# Designing a minibinder against a Streptomyces SH3 domain-containing protein

A tryptophan sits in a loop just short of the end of our target, an SH3 domain-containing protein from Streptomyces. Its broad aromatic ring belongs to a site made of loops, strands and a little helix, which a 75-residue helical minibinder approaches mainly with its first helix.

Target sequence: MRAAAAGLTASVFLGGALALAPAANAVGGHSKCTSDANMNGKVDVTNVNLRKGPGTSYGSYGQLTKGARVYIDCVRQPDITKQPWLYIKVNSGAHKGQRGWVRDDLIYWPIWS

Starting binder: SLLAKQKMIFDIVLYKILKAAKEVGMSEEEVDSLRSALESKFDKFAKSGDQKEFSNLMELMFKIYNALKEIKKAQ

In silico complex, binder last:
């Protein structure tokens, strides 16, 4: 569970369900994901945009360094007809420390090994 | 859970297979048949829990994907 949202009292949230409190990062952050991943990966090509949301229609924070290490928090793929998008944290190179979205096919990660 | 992670991996690879199948010119009916066959194999694994079935399925899927990519290169 990522950070819980502040705001309403804990008693209200516990009365019926677990608190839903996604961290406010890129568009929707972790809450937009359909599956956890918790894997490490590497930026595989050049000209990879770190997107503000899970799609090419979202703006970019800028480009990642080829070979940069990333942590893959989770994946958004609402159904098998949709391009998978990865919610990541950049661990080296340009935008180190920043979270955002990247197309799955631009990252080398263990599902391809 | 492990099953949830395996389902995620299966779905991602299936997406890539079906996209590659369309790119080489397979009909909608052929793509749907391929999807159904692979989903049936995952469902069988999910019911049995036999991890060898999952590894065999993933090996098959990577072979299919690579074959489709080779066909596309030849076009």
């Amino acid at each position: 569970m990522r950070a819980a949202a502040a705001g309403l009292t804990a008693s209200v949230f516990l009365g019926g369900a677990l608190a839903l409190a996604p961290a406010a990062n890129a568009v929707g952050g972790h809450s937009k994901c359909t599956s956890d991943a918790n894997m490490n990966g590497k930026v595989d090509v050049t000209n990879v945009n770190l997107r503000k949301g899970p799609g090419t229609s979202y703006g970019s924070y800028g480009q990642l360094t080829k070979g940069a290490r990333v942590y893959i928090d989770c994946v958004r793929q609402p159904d098998i007809t949709k391009q998978p998008w990865l919610y990541i944290k950049v661990n080296s190179g340009a935008h180190k420390g920043q979270r955002g979205w990247v197309r799955d096919d631009l990252i080398y990660w263990p599902i391809w090994s | 859970s492990l099953l949830a992670k395996q389902k995620m991996i299966f779905d991602i690879v299936l997406y890539k297979i079906l996209k590659a199948a369309k790119e080489v010119g397979m009909s909608e009916e052929e793509v749907d048949s391929l999807r159904s066959a692979l989903e049936s194999k995952f469902d069988k694994f999910a019911k049995s829990g036999d991890q060898k079935e999952f590894s065999n399925l993933m090996e098959l899927m990577f072979k299919i994907y690579n074959a489709l990519k080779e066909i596309k290169k030849a076009q």

Every structure here is a prediction, and effects on binding are computed from the modelled interfaces rather than measured. Each variant makes one substitution in the binder and is compared with the reference, the best design so far.

## Met8Gln

Met8, in the binder's first helix, lies against the target's Ser35, Ala37 and Val75. Can a polar glutamine of similar length stand in?

The variant ranks far worse. Gln8 keeps only Ser35, and the binder's Asp11 loses the target's Ile80. Binder Lys19 gains a salt bridge to target Asp105 but also nears the like-charged Arg103. An amide probably suits the alanine and valine less than methionine does.

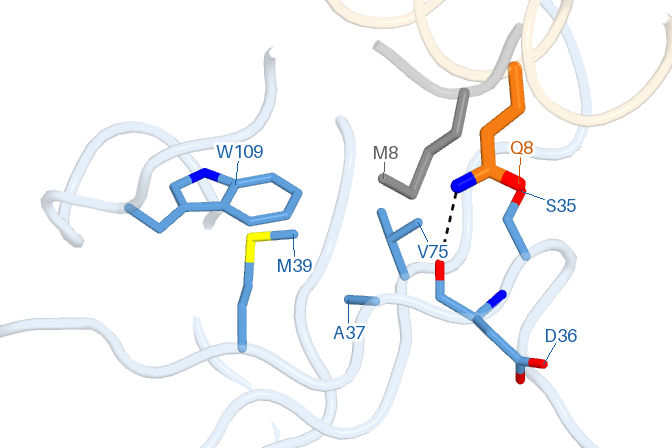
Met8Gln near target Ser35, Ala37 and Val75, with the old side chain gray, the new one orange and target residues blue. In every panel, a dashed line is a polar contact in that particular model; the text goes by what most predictions agree on, which may be fewer bonds.

## Phe62Lys

In the third helix, Phe62 rests against the target's tryptophan, Trp112. What happens when lysine replaces the ring?

It ranks better, and Phe62Lys enters the reference. Lys62 still touches Trp112, so the contacts alone do not explain the gain. Lysine may lay its carbon chain along the ring while its charged tip stays in water.

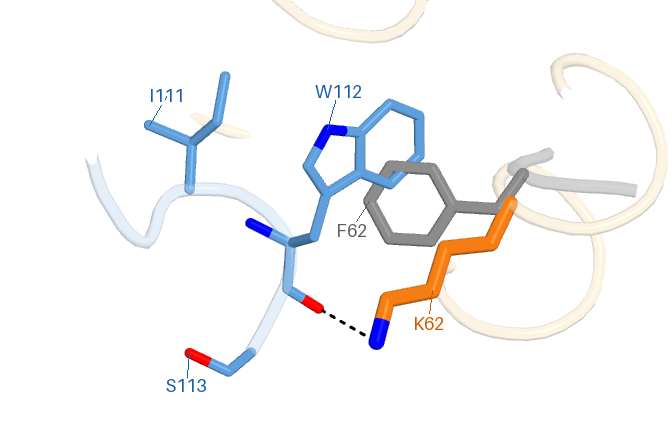
Phe62Lys with target Ile111, Trp112 and Ser113.

## Asp11Ile

Asp11, in the first helix, touches the target's Ile80. Does one isoleucine make a good neighbour for another?

Here the design ranks worse, although Ile11 contacts both Ile80 and Gln77. The position may be exposed enough to prefer a polar group.

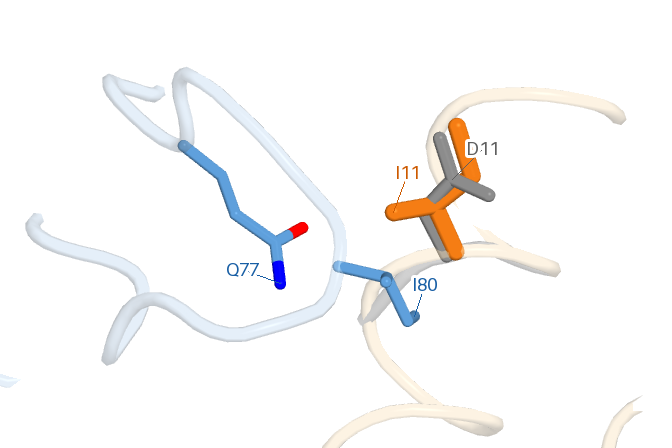
Asp11Ile with target Gln77 and Ile80.

## Arg35Thr

Arg35 reaches the same target Ile80 from the second helix. How does a much shorter threonine fare?

The ranking hardly moves, so arginine stays. Thr35 only grazes Ile80, while the backbone of binder Asp11 gains a hydrogen bond to target Gln77. The arginine's contact seems dispensable.

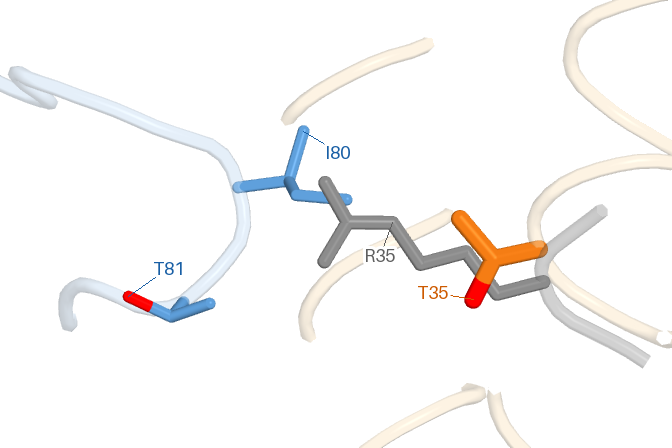
Arg35Thr with target Ile80 and Thr81.

## Asp11Asn

Back at Asp11, beside the target's Ile80, what if asparagine keeps the shape but removes the charge?

This variant ranks about level, and the reference is unchanged. Asn11 still meets Ile80. Together with the isoleucine result, this suggests that a small polar group matters more than the charge.

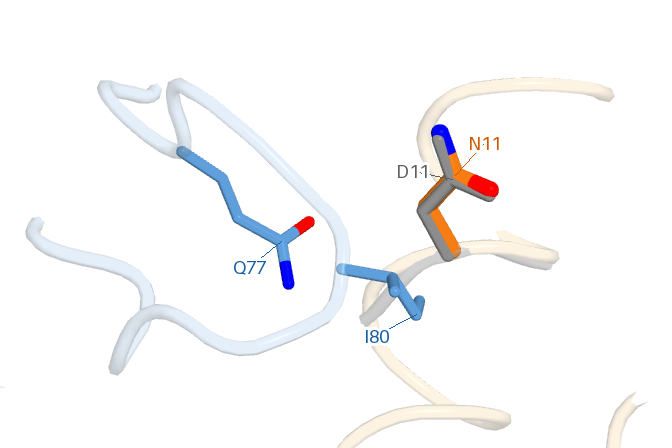
Asp11Asn with target Gln77 and Ile80.

## Val13Ala

In the reference, Val13 of the first helix touches target Trp112. Is alanine enough?

The smaller residue ranks worse. Ala13 still reaches Trp112, and binder Met61 now does too, but a lone methyl group presumably covers less of the ring.

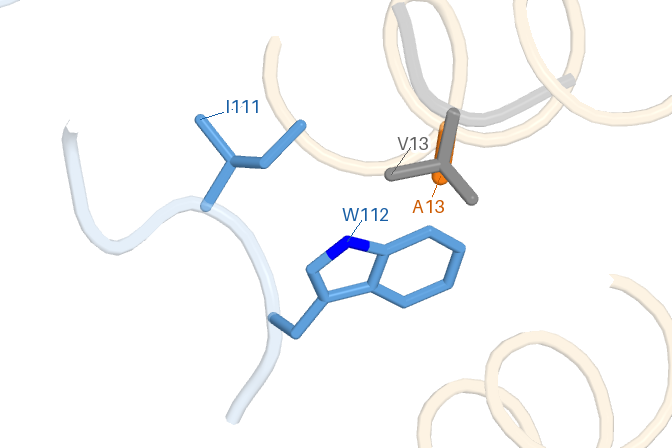
Val13Ala with target Ile111 and Trp112.

## Ile12Leu

Ile12, in the first helix, nestles among the target's Val75, Pro84, Trp109 and Ile111. Does its isomer leucine serve the same purpose?

The result ranks far worse. Leu12 loses Val75 while keeping the others, and binder Asp11 parts from target Ile80. Leucine is just as hydrophobic but branches farther from the backbone, so shape is the likely cause.

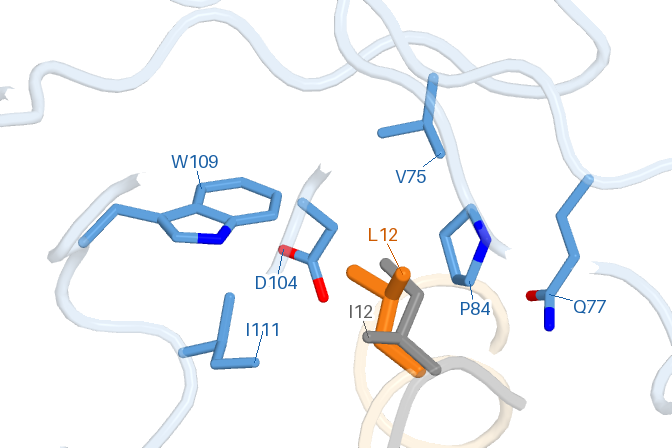
Ile12Leu among target Val75, Pro84, Trp109 and Ile111.

## Tyr15Pro

Tyr15, also in the first helix, lies along the target loop from Ile80 to Pro84 and hydrogen bonds to Gln83. What does proline do here?

With proline the design ranks far worse. Pro15 retains only Ile80. Despite small gains elsewhere, binder Lys5 and Met8 lose target Ala37, and Lys5 also loses Met39. Proline removes the ring and cannot donate a helical hydrogen bond, so it may disturb the helix too.

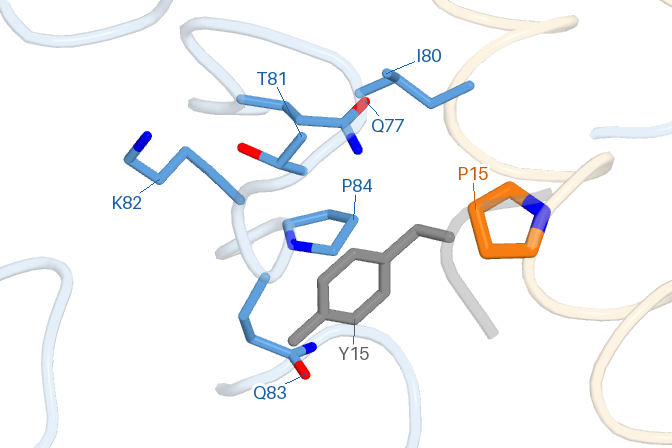
Tyr15Pro beside the target loop from Ile80 to Pro84.

## Val13Tyr

Returning to Val13 and its contact with target Trp112, how does a large aromatic side chain compare?

Tyrosine ranks worse. It keeps Trp112, touches Ile111 and hydrogen bonds to that residue's backbone, so the contacts offer no clear explanation. Since alanine also falls short, the space may suit an intermediate size.

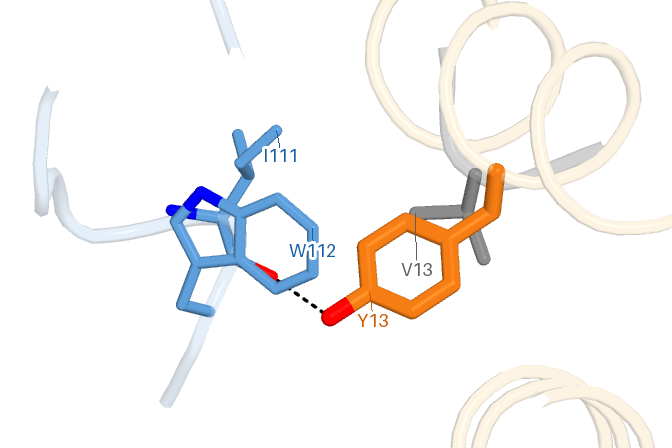
Val13Tyr with target Ile111 and Trp112.

## Val24Ile

Val24, farther along the first helix, makes no lasting contact with the target. Does an extra carbon matter?

The two rank about the same, and valine is kept. Ile24 also stays clear of the target, which probably explains the indifference.

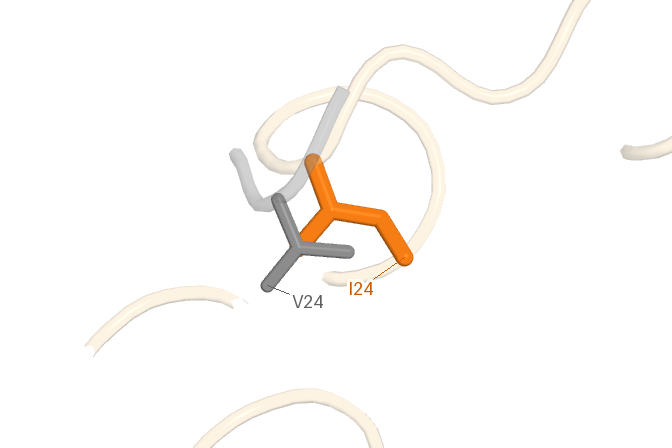
Val24Ile, with no target residue close enough to be drawn.

## Ile12Glu

What if glutamate takes the place of Ile12 among the target's Val75, Pro84, Trp109 and Ile111?

This substitution ranks far worse. Glu12 loses Val75 and brings its negative charge close to target Asp104. Binder Lys5, Asp11 and Tyr15 also shed contacts. Repulsion and the burial of a charge probably add to a poor fit.

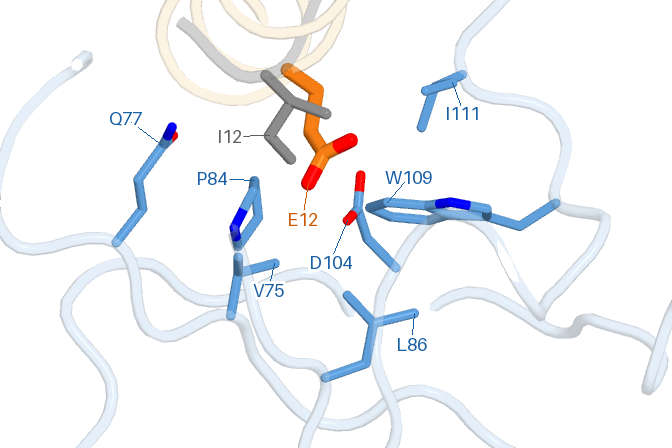
Ile12Glu with target Val75, Pro84, Asp104, Trp109 and Ile111.

## Tyr15Leu

Leucine, unlike proline, is comfortable in a helix. Can it replace Tyr15 along the target's Ile80 to Pro84 loop?

It too ranks far worse. Leu15 merely brushes Gln77, Ile80, Lys82 and Pro84, the hydrogen bond to Gln83 is gone, and binder Arg35 loses Ile80. Both replacements point to the tyrosine's reach, ring and hydroxyl, though neither separates their contributions.

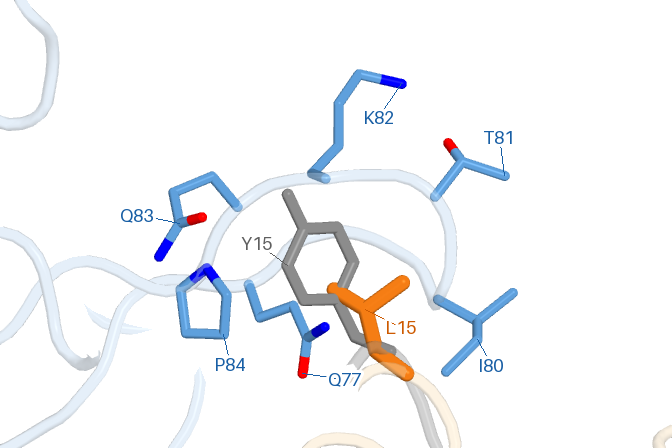
Tyr15Leu with target Gln77 and the loop from Ile80 to Pro84.

## Met8Arg

Arginine offers a long chain with a charged end. How does it compare with Met8 against the target's Ser35, Ala37 and Val75?

Arginine ranks far worse. It keeps Ser35 and hydrogen bonds to the backbone of target Thr34, but leaves Ala37 and Val75, just as glutamine does. Binder Ile12 and Val13 gain contacts while Lys5 and Arg35 lose theirs. This patch appears to need a nonpolar side chain.

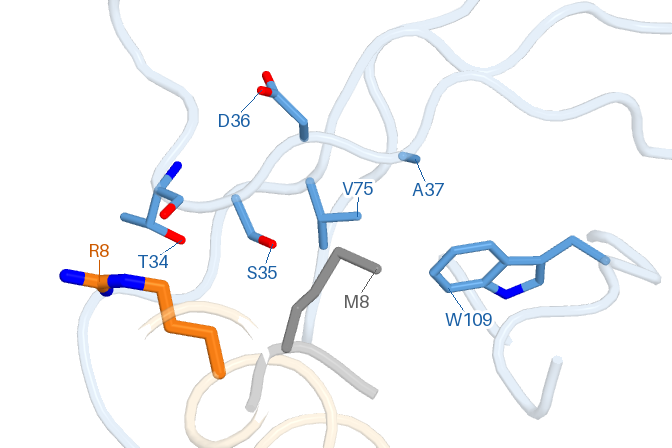
Met8Arg near target Thr34, Ser35, Ala37 and Val75.

## Ile12Thr

Threonine is smaller and more polar than Ile12, but also branches at the beta carbon. How does it fare among target Val75, Pro84, Trp109 and Ile111?

It ranks about even with the reference, which keeps isoleucine. Thr12 holds Pro84 and Ile111 without Val75 or Trp109, and binder Val13 picks up Ile111. Losing Val75 therefore cannot alone explain leucine and glutamate. Beta branching may be what fits here.

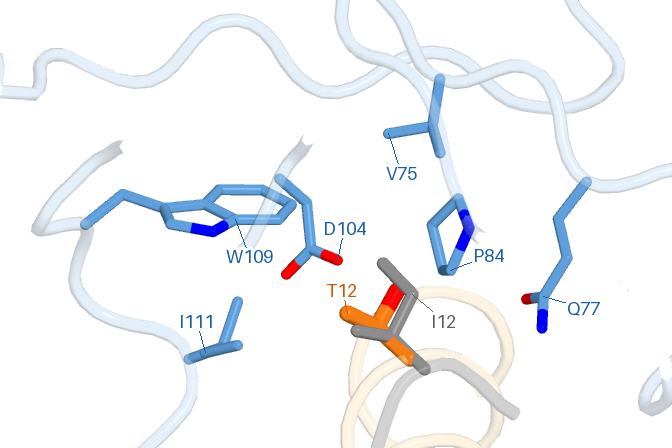
Ile12Thr among target Val75, Pro84, Trp109 and Ile111.

## Ile9Leu

Ile9, a helical turn earlier, touches the target's Ile111. What does moving the branch do at this position?

The variant ranks better, and Ile9Leu joins Phe62Lys in the reference. Leu9 spans target Met39 and Ile111. Binder Val13 and Lys16 also meet Ile111, and the Asp11 backbone hydrogen bonds to target Gln77, though binder Lys5 loses its bond to Ala37. Bridging two hydrophobic side chains plausibly seats the helix more snugly.

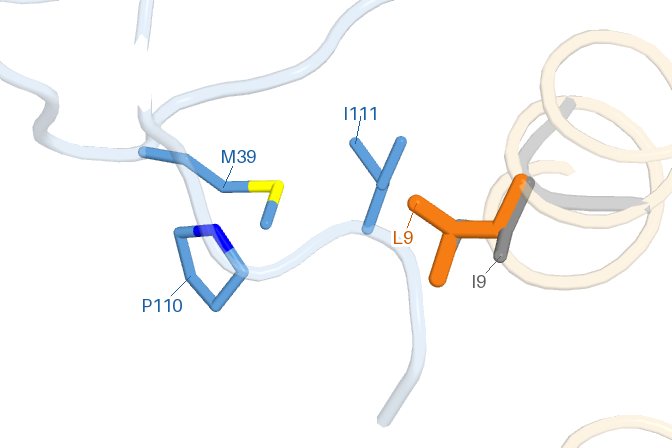
Ile9Leu with target Met39, Pro110 and Ile111.

## Val13Asn

Val13 now touches both Ile111 and Trp112 of the target. What about asparagine, similar in size but polar?

The ranking is essentially unchanged, and valine remains. Asn13 keeps both neighbours and hydrogen bonds to the Ile111 backbone, while binder Met61 reaches Trp112. Tyrosine makes that bond too, so moderate size seems the more useful guide, although the reference has changed in between.

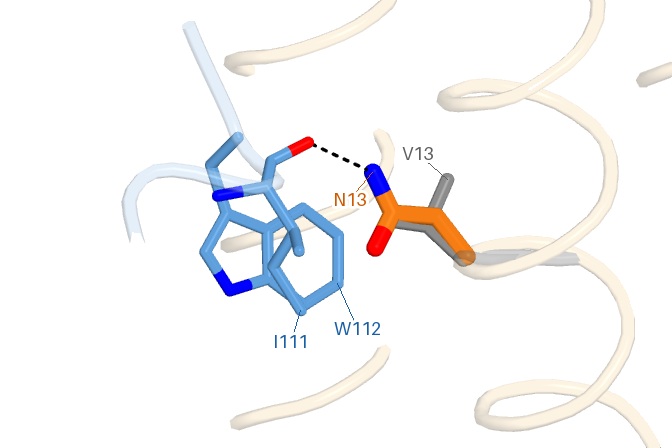
Val13Asn with target Ile111 and Trp112.

## Lys16Arg

Lys16, in the first helix, forms a salt bridge with target Asp104 and leans on Ile111. Does the kind of positive group matter?

Arginine ranks much the same, so lysine stays. Arg16 preserves both interactions, and binder Ile12 regains Ile111. Either long, positive side chain apparently serves.

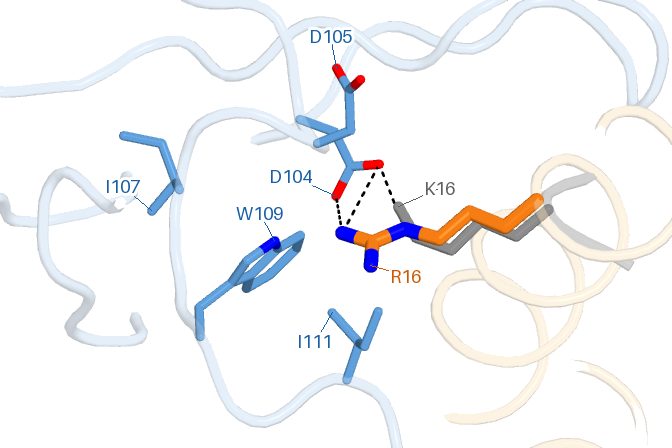
Lys16Arg near target Asp104, Asp105 and Ile111.

## Met58Tyr

Met58, in the third helix, lies against target Trp112. What happens with a tyrosine ring in its place?

The design ranks worse. Tyr58 leaves Trp112 for Ile111, hydrogen bonding to its backbone. Binder Lys16 and Lys62 make new contacts with Trp112, but Lys5 and Leu9 lose target Met39, and Val13 loses Ile111. The rigid ring probably shifts the binder's pose.

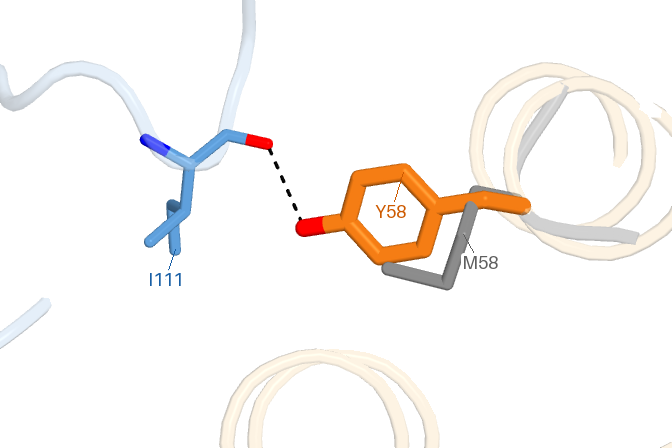
Met58Tyr near target Ile111, with the old binder laid onto the new pose.

## What this target wants

The best design carries Ile9Leu and Phe62Lys. It ranks far better than the start, and its interface is predicted with confidence.

Final binder: SLLAKQKMLFDIVLYKILKAAKEVGMSEEEVDSLRSALESKFDKFAKSGDQKEFSNLMELMKKIYNALKEIKKAQ

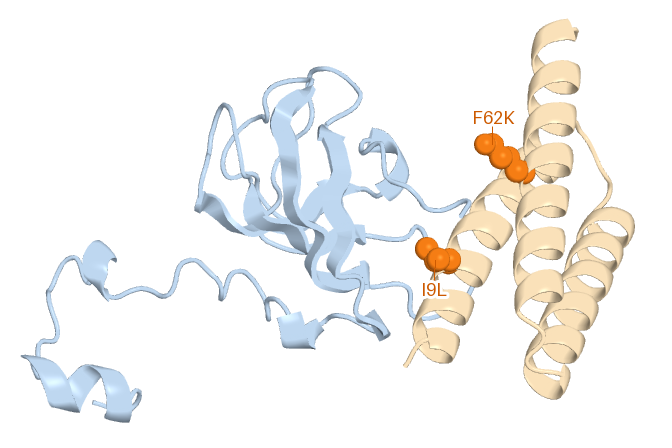
The final complex, with the target pale blue, the binder pale orange and side chains that differ from the start as orange spheres.

The predictions favor an interface carried by binder positions 8, 12 and 15: methionine against the target's Ala37 and Val75, a beta-branched residue beside Pro84, and tyrosine along the loop bearing Gln83. Around these, they favor leucine at 9 to bridge target Met39 and Ile111, a small polar residue at 11, and a medium-sized one at 13. Lysine and arginine serve alike at 16, opposite target Asp104. Against target Trp112, the flexible Met58 and Lys62 rank above the aromatic alternatives tried, while binder positions 24 and 35 tolerate the changes made.

The modelled results argue against polar or charged ends at 8, isoleucine at 11, leucine or glutamate at 12, very small or bulky residues at 13, and giving up the tyrosine at 15.